User: The target is ribosomal protein L7Ae from Eubacterium: MNSNISFLGIITKAGKVVSGDESVLDTIRSGKAKLVLVASDASDNTIKKYTDKCSYYKVDIKVVSTKEELGMLTGTSIRAVVAIVDENMANTLKSKIEKV

The starting minibinder is: SPEVLRAQLREGFTPAQLDQGIDAYLSEAEKRAVVAEAERRRQARGGSGAITEADRALNHELFERVLREKLERLLQQ

Co-folded model of the target and the binder:
């Protein structure tokens, strides 16, 4: 299937994705997160939490896709939140999301 | 506790401690005000493109300053 976030699979294979609630928060706090993706079907509380944290720490965030697709693209079953830690790959993915 | 807060003010905040302090001691309005002020300062420096490490440092510095001021007031009561 051709989706606007399919490049995330390549980023995962490069080892540049962090997933899991506490791991993503640590990555945001430390400045390593270059882009955060939150699933559009995540709870309102989850979306607000990461939107707020990213604004506090000045990290780019996109609410996109689904928990199922993020999980699949990162080699897990279901994932509400992931962070990209590579600046260039994050910028590439962000541009692909914004072109849609 | 007051003693933990005094130690943090003396020694500084780890990223996790700063994050926890922001959530525990700043109201939603205060957090929004810091974000708005950080954005005003970023714009004044000509920053409207991609987010830089200087942009992140600005937000960190303003949040830490506001949190310190809040804690100092609380400890003076």
């Amino acid at each position: 299937m051709n989706s606007n976030i399919s490049f995330l699979g390549i980023i995962t294979k490069a080892g540049k994705v962090v997933s899991g609630d506490e791991s993503v928060l640590d990555t945001i706090r430390s400045g390593k997160a270059k882009l955060v993706l939150v699933a559009s079907d995540a709870s309102d509380n989850t979306i607000k939490k990461y939107t707020d944290k990213c604004s506090y720490y000045k990290v780019d965030i996109k609410v996109v896709s689904t928990k199922e697709e993020l999980g699949m693209l990162t080699g897990t079953s279901i994932r509400a939140v992931v962070a990209i830690v590579d600046e260039n790959m994050a910028n590439t993915l962000k541009s692909k999301i914004e072109k849609v | 506790s007051p003693e933990v807060l005094r130690a943090q003010l003396r020694e500084g905040f780890t990223p996790a401690q700063l994050d926890q302090g922001i959530d525990a001691y700043l109201s939603e309005a205060e957090k929004r005000a810091v974000v708005a002020e950080a954005e005003r300062r970023r714009q004044a420096r000509g920053g409207s493109g991609a987010i830089t490490e200087a942009d992140r440092a600005l937000n960190h510095e303003l949040f830490e300053r506001v949190l310190r001021e809040k804690l100092e007031r609380l400890l003076q009561q």

Model: All structures and binding effects here are inferred by computation rather than observed.

User: Binder Ile22 in helix 2 and Lys31 in helix 3 both rest against target Tyr56. What does I22L/K31T do?

Model: It ranks far worse than the parent, the best design so far, and has no reliable pose. Reshaping one side chain and shortening the other may loosen their hold on the ring.

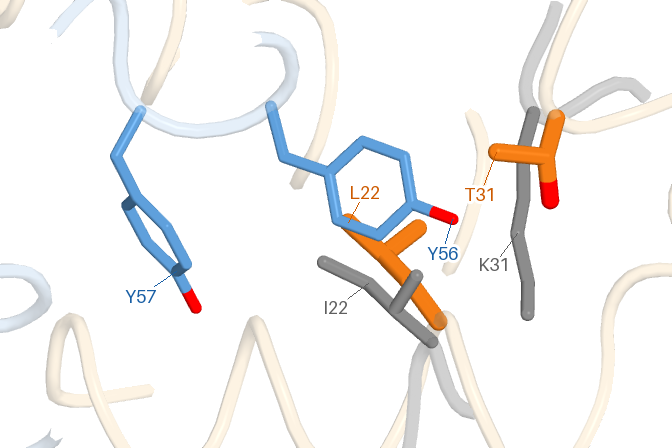
I22L/K31T overlaid on the parent's pose by target Tyr56 and Tyr57, with old side chains gray, new ones orange and target residues blue. Here and below, any dashes link polar atoms that lie close in one sampled model; the discussion ignores those that don't recur across predictions.

User: And P15M/V35A? Binder Pro15 in helix 2 touches target Arg29, and Val35 in helix 3 touches target Tyr56.

Model: The pair is predicted to be very harmful, leaving placement uncertain. Methionine is floppier than proline, and alanine probably covers less of the tyrosine.

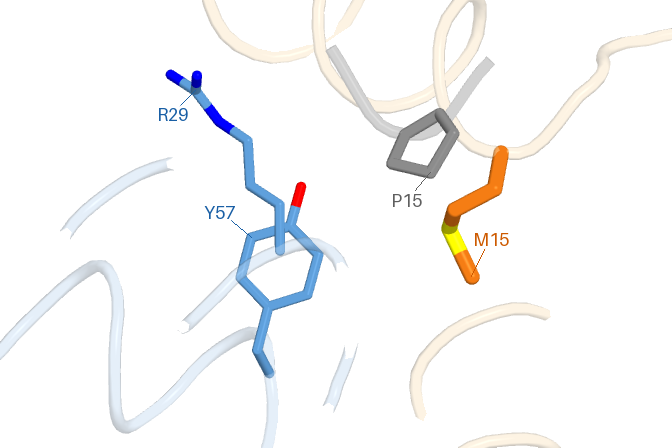
P15M near target Arg29 and Tyr57.

User: In A16I/F63P, binder Ala16 in helix 2 grazes target Arg29, while Phe63 in helix 4 lies against target Tyr56.

Model: Expect it to hurt badly, as no dependable complex emerges. Proline removes an aromatic contact and may kink helix 4.

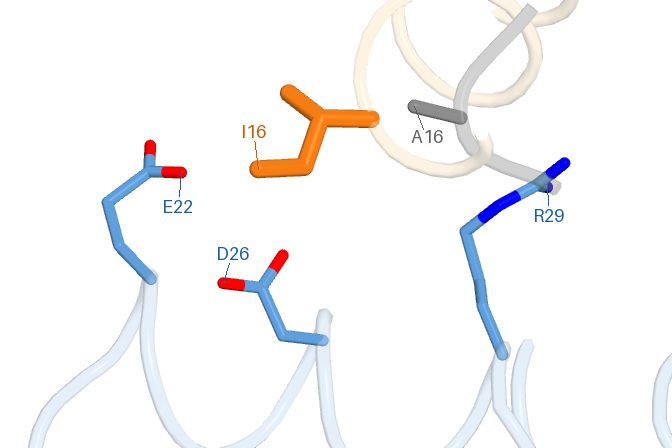
A16I near target Glu22, Asp26 and Arg29.

User: What about D19G/E28M? Binder Asp19 in helix 2 forms salt bridges with target Arg29 and Lys53 and hydrogen-bonds to target Tyr57. Binder Glu28 in helix 3 sits near the like-charged target Asp52.

Model: This ranks much worse, with no trustworthy pose. Losing the aspartate's network plausibly outweighs any relief from repulsion.

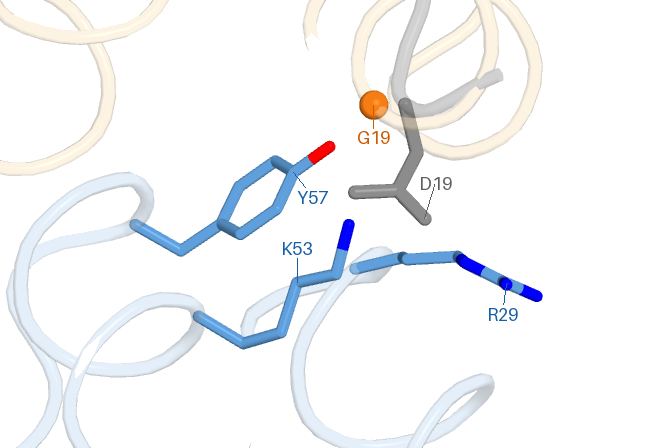
D19G overlaid on the parent's pose, with target Arg29, Lys53 and Tyr57.

User: K31T/F63H replaces two binder residues that contact target Tyr56.

Model: It is predicted to be severely damaging, and docking is unresolved. Both replacements are smaller and polar, so they may shelter the ring poorly.

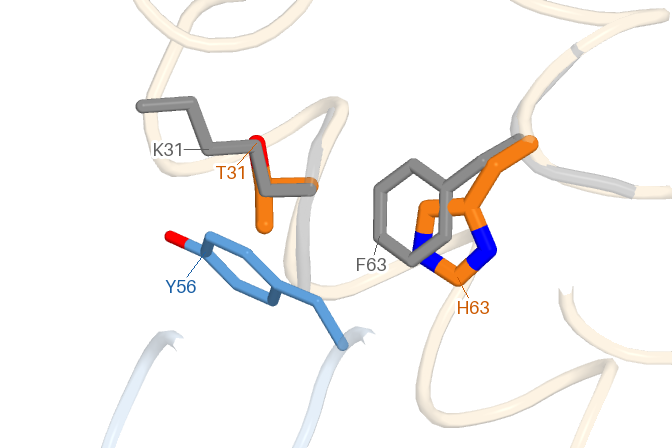
K31T/F63H overlaid on the parent's pose, with target Tyr56.

User: How does D23L/R56P fare? Binder Asp23 in helix 2 pairs with target Lys53. Binder Arg56 in helix 4 touches target Lys58 and hydrogen-bonds to its backbone, near the positive target Lys34.

Model: It ranks far worse and finds no convincing position. Leucine cannot form the salt bridge, nor proline donate the hydrogen bond, and either loss could matter.

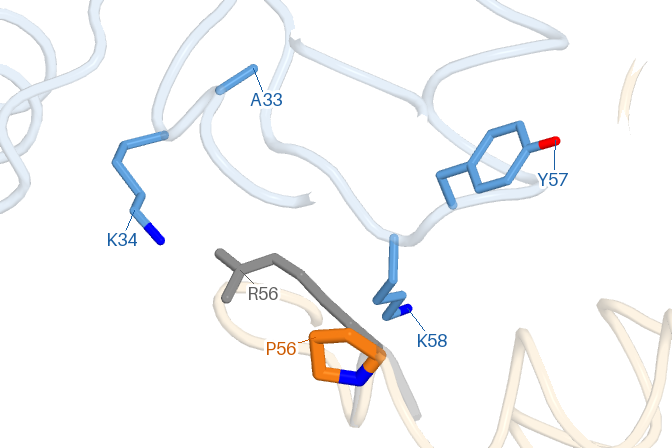
R56P overlaid on the parent's pose, with target Ala33, Lys34, Tyr57 and Lys58.

User: K31Y/V35L puts bulkier groups at two binder positions touching target Tyr56.

Model: That is expected to hurt greatly. Without a reliable pose, crowding around the ring is only a guess.

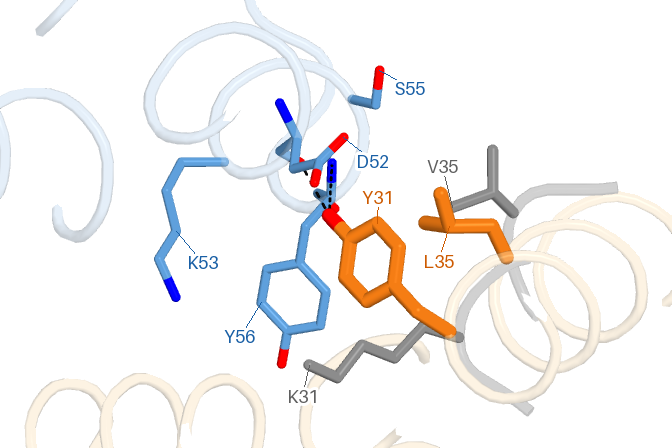
K31Y/V35L near target Asp52, Lys53, Ser55 and Tyr56.

User: And K31W/I51Q? Binder Lys31 touches target Tyr56, and binder Ile51, in a loop, touches target Lys58 and Asp60.

Model: The design ranks much worse, its placement unclear. Tryptophan may fit poorly, or glutamine may weaken the loop's nonpolar contact.

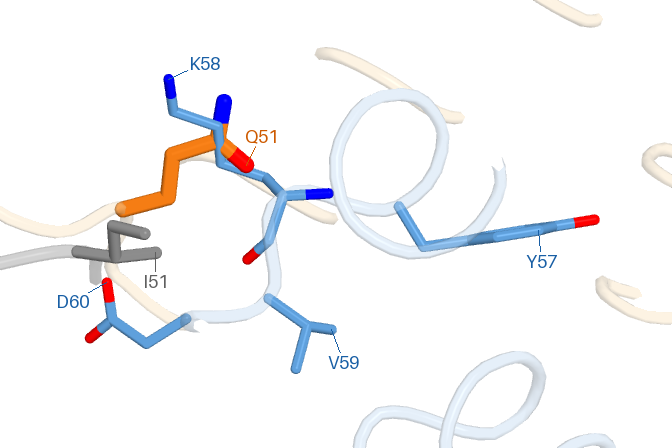
I51Q overlaid on the parent's pose, with target Tyr57, Lys58, Val59 and Asp60.

User: P15E/A16D adds acids where binder Pro15 touches target Arg29 and binder Ala16 skims it.

Model: Despite the complementary charge, it is predicted to be very harmful and yields no credible pose. The nearby target Asp26 might repel the acids.

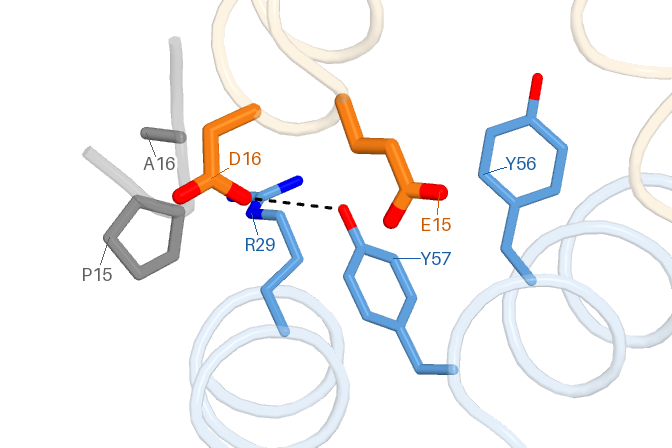
P15E/A16D near target Arg29, Tyr56 and Tyr57.

User: What of A16R/V35Y? Binder Ala16 only brushes target Arg29, while binder Val35 meets target Tyr56.

Model: It ranks far worse, with no settled arrangement. Tyrosine may be too large here, though the two changes cannot be judged separately.

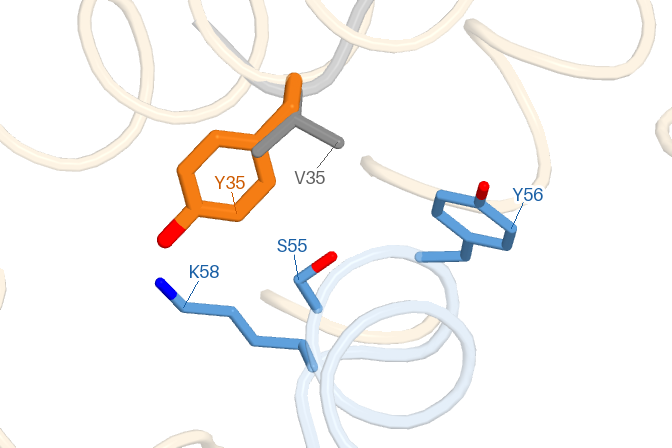
V35Y overlaid on the parent's pose, with target Ser55, Tyr56 and Lys58.

User: R56V/F63I alters binder Arg56, which bonds to the backbone of target Lys58, and binder Phe63, which contacts target Tyr56.

Model: Heavy damage is predicted, and the pose is uncertain. Losing both a hydrogen-bond donor and an aromatic ring could unseat helix 4.

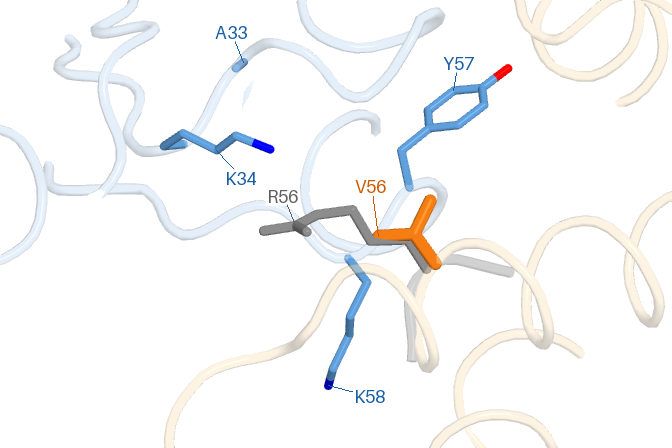
R56V overlaid on the parent's pose, with target Ala33, Lys34, Tyr57 and Lys58.

User: How about V35P/E53D? Binder Val35 leans on target Tyr56, and binder Glu53 in helix 4 forms a salt bridge with target Lys34.

Model: It ranks far better and becomes the parent. Binder Pro35 still touches target Tyr56 and adds a hydrogen bond from its backbone to target Lys58, while binder Asp53 keeps the salt bridge.

Elsewhere, binder Pro15 reaches target Ser30, binder Ile22 meets target Tyr57, and binder Glu28 hydrogen-bonds to target Tyr56. Binder Arg42 no longer sits near the like-charged target Lys58, though binder Asp19 and Arg56 lose packing against target Lys53 and Lys58, respectively. Proline may reshape helix 3 and reseat the binder, but neither change can take sole credit.

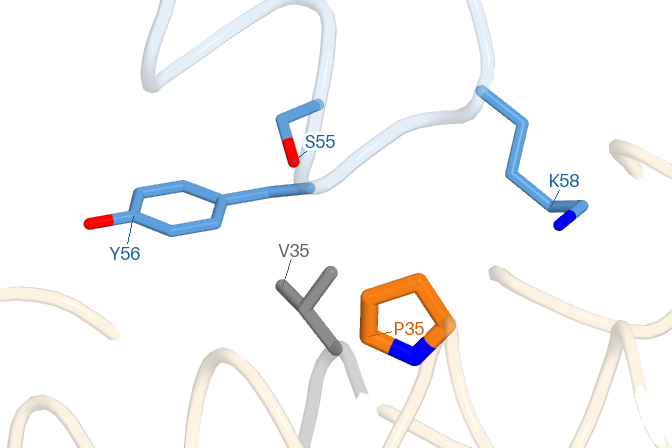
V35P near target Ser55, Tyr56 and Lys58.

User: With K31R/H60F, binder Lys31 starts against target Tyr56, and binder His60 in helix 4 has only faint contact with target Arg29.

Model: The pair is expected to hurt substantially, leaving no dependable pose. Arginine keeps the charge, so its shape or the loss of histidine's polar ring may be responsible.

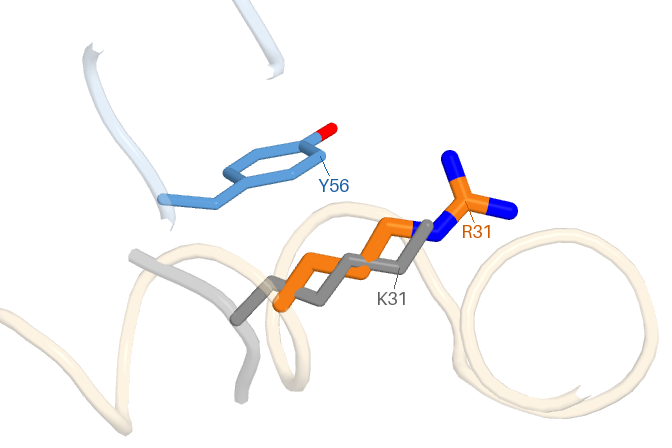
K31R beside target Tyr56.

User: And G21L/P35V? Binder Gly21 in helix 2 has no stable target contact. Binder Pro35 touches target Tyr56 and bonds through its backbone to target Lys58.

Model: This ranks much worse, without a reliable placement. Restoring valine may undo the earlier gain, but leucine could also disturb the binder's fold.

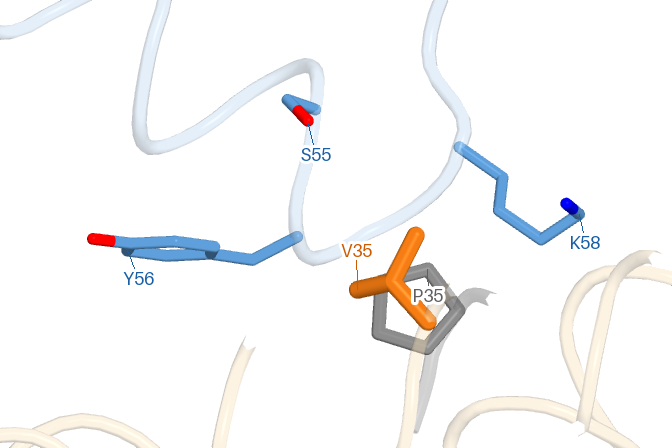
P35V overlaid on the parent's pose, with target Ser55, Tyr56 and Lys58.

User: What does A16R/A50P do? Binder Ala16 hardly reaches target Arg29, and binder Ala50, in a loop, makes no lasting target contact.

Model: It is predicted to be helpful and is carried forward. Binder Arg16 forms a salt bridge with target Asp26 and lies along target Arg29 despite their like charges. Binder His60 gains a hydrogen bond to the backbone of target Arg29. The salt bridge may help, as may loop stiffening by binder Pro50, which still lacks steady contact. A16R ranked far worse alongside V35Y on the earlier parent, so context appears to matter.

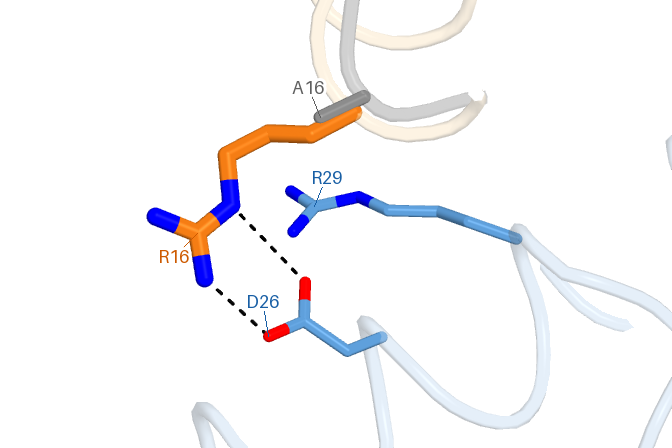
A16R near target Asp26 and Arg29.

User: In L58E/N59S, both in helix 4, binder Leu58 has no persistent target contact. Binder Asn59 hydrogen-bonds to the backbone of target Tyr56 and touches target Lys58.

Model: It ranks far worse, with docking unresolved, so the parent stays. Serine may be too short for that hydrogen bond, or glutamate may unsettle the helix.

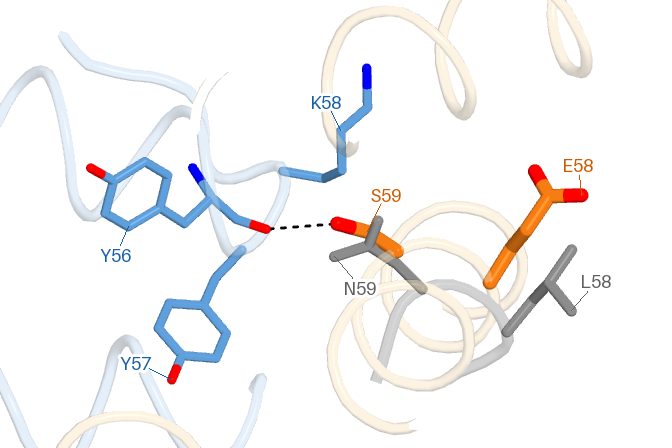
L58E/N59S overlaid on the parent's pose, with target Tyr56, Tyr57 and Lys58.

User: Which design is best overall?

Model: A16R/V35P/A50P/E53D ranks far better than the start and has a confidently predicted interface. Its sequence is: SPEVLRAQLREGFTPRQLDQGIDAYLSEAEKRAVPAEAERRRQARGGSGPITDADRALNHELFERVLREKLERLLQQ

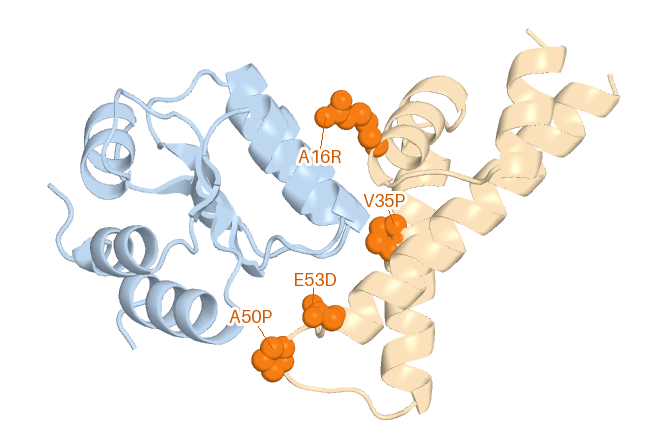
The final complex, target pale blue and binder pale orange, with side chains that differ from the start as orange spheres.

User: What does this target want from a binder?

Model: The predictions favor close packing around target Tyr56 and Tyr57, supplied by binder Ile22, the long chain of Lys31, compact Pro35 and aromatic Phe63.

Around that patch they favor complementary charges. Binder Asp19 pairs with target Arg29 and Lys53, and binder Asp23 also with target Lys53. Binder Glu39 and Asp53 meet target Lys58 and Lys34, while binder Arg16 and Arg32 meet target Asp26 and Asp52. In helix 4, binder Arg56, Asn59 and His60 provide hydrogen bonds to the target's backbone.

The predictions disfavor replacing binder Lys31 or Phe63, enlarging binder position 35, adding acids at binder positions 15 and 16, and removing the salt bridges or backbone bonds. Proline appears in favored designs at binder positions 35 and 50, but in disfavored ones within helix 4. Every change came in a pair, so these preferences for individual positions remain inferences.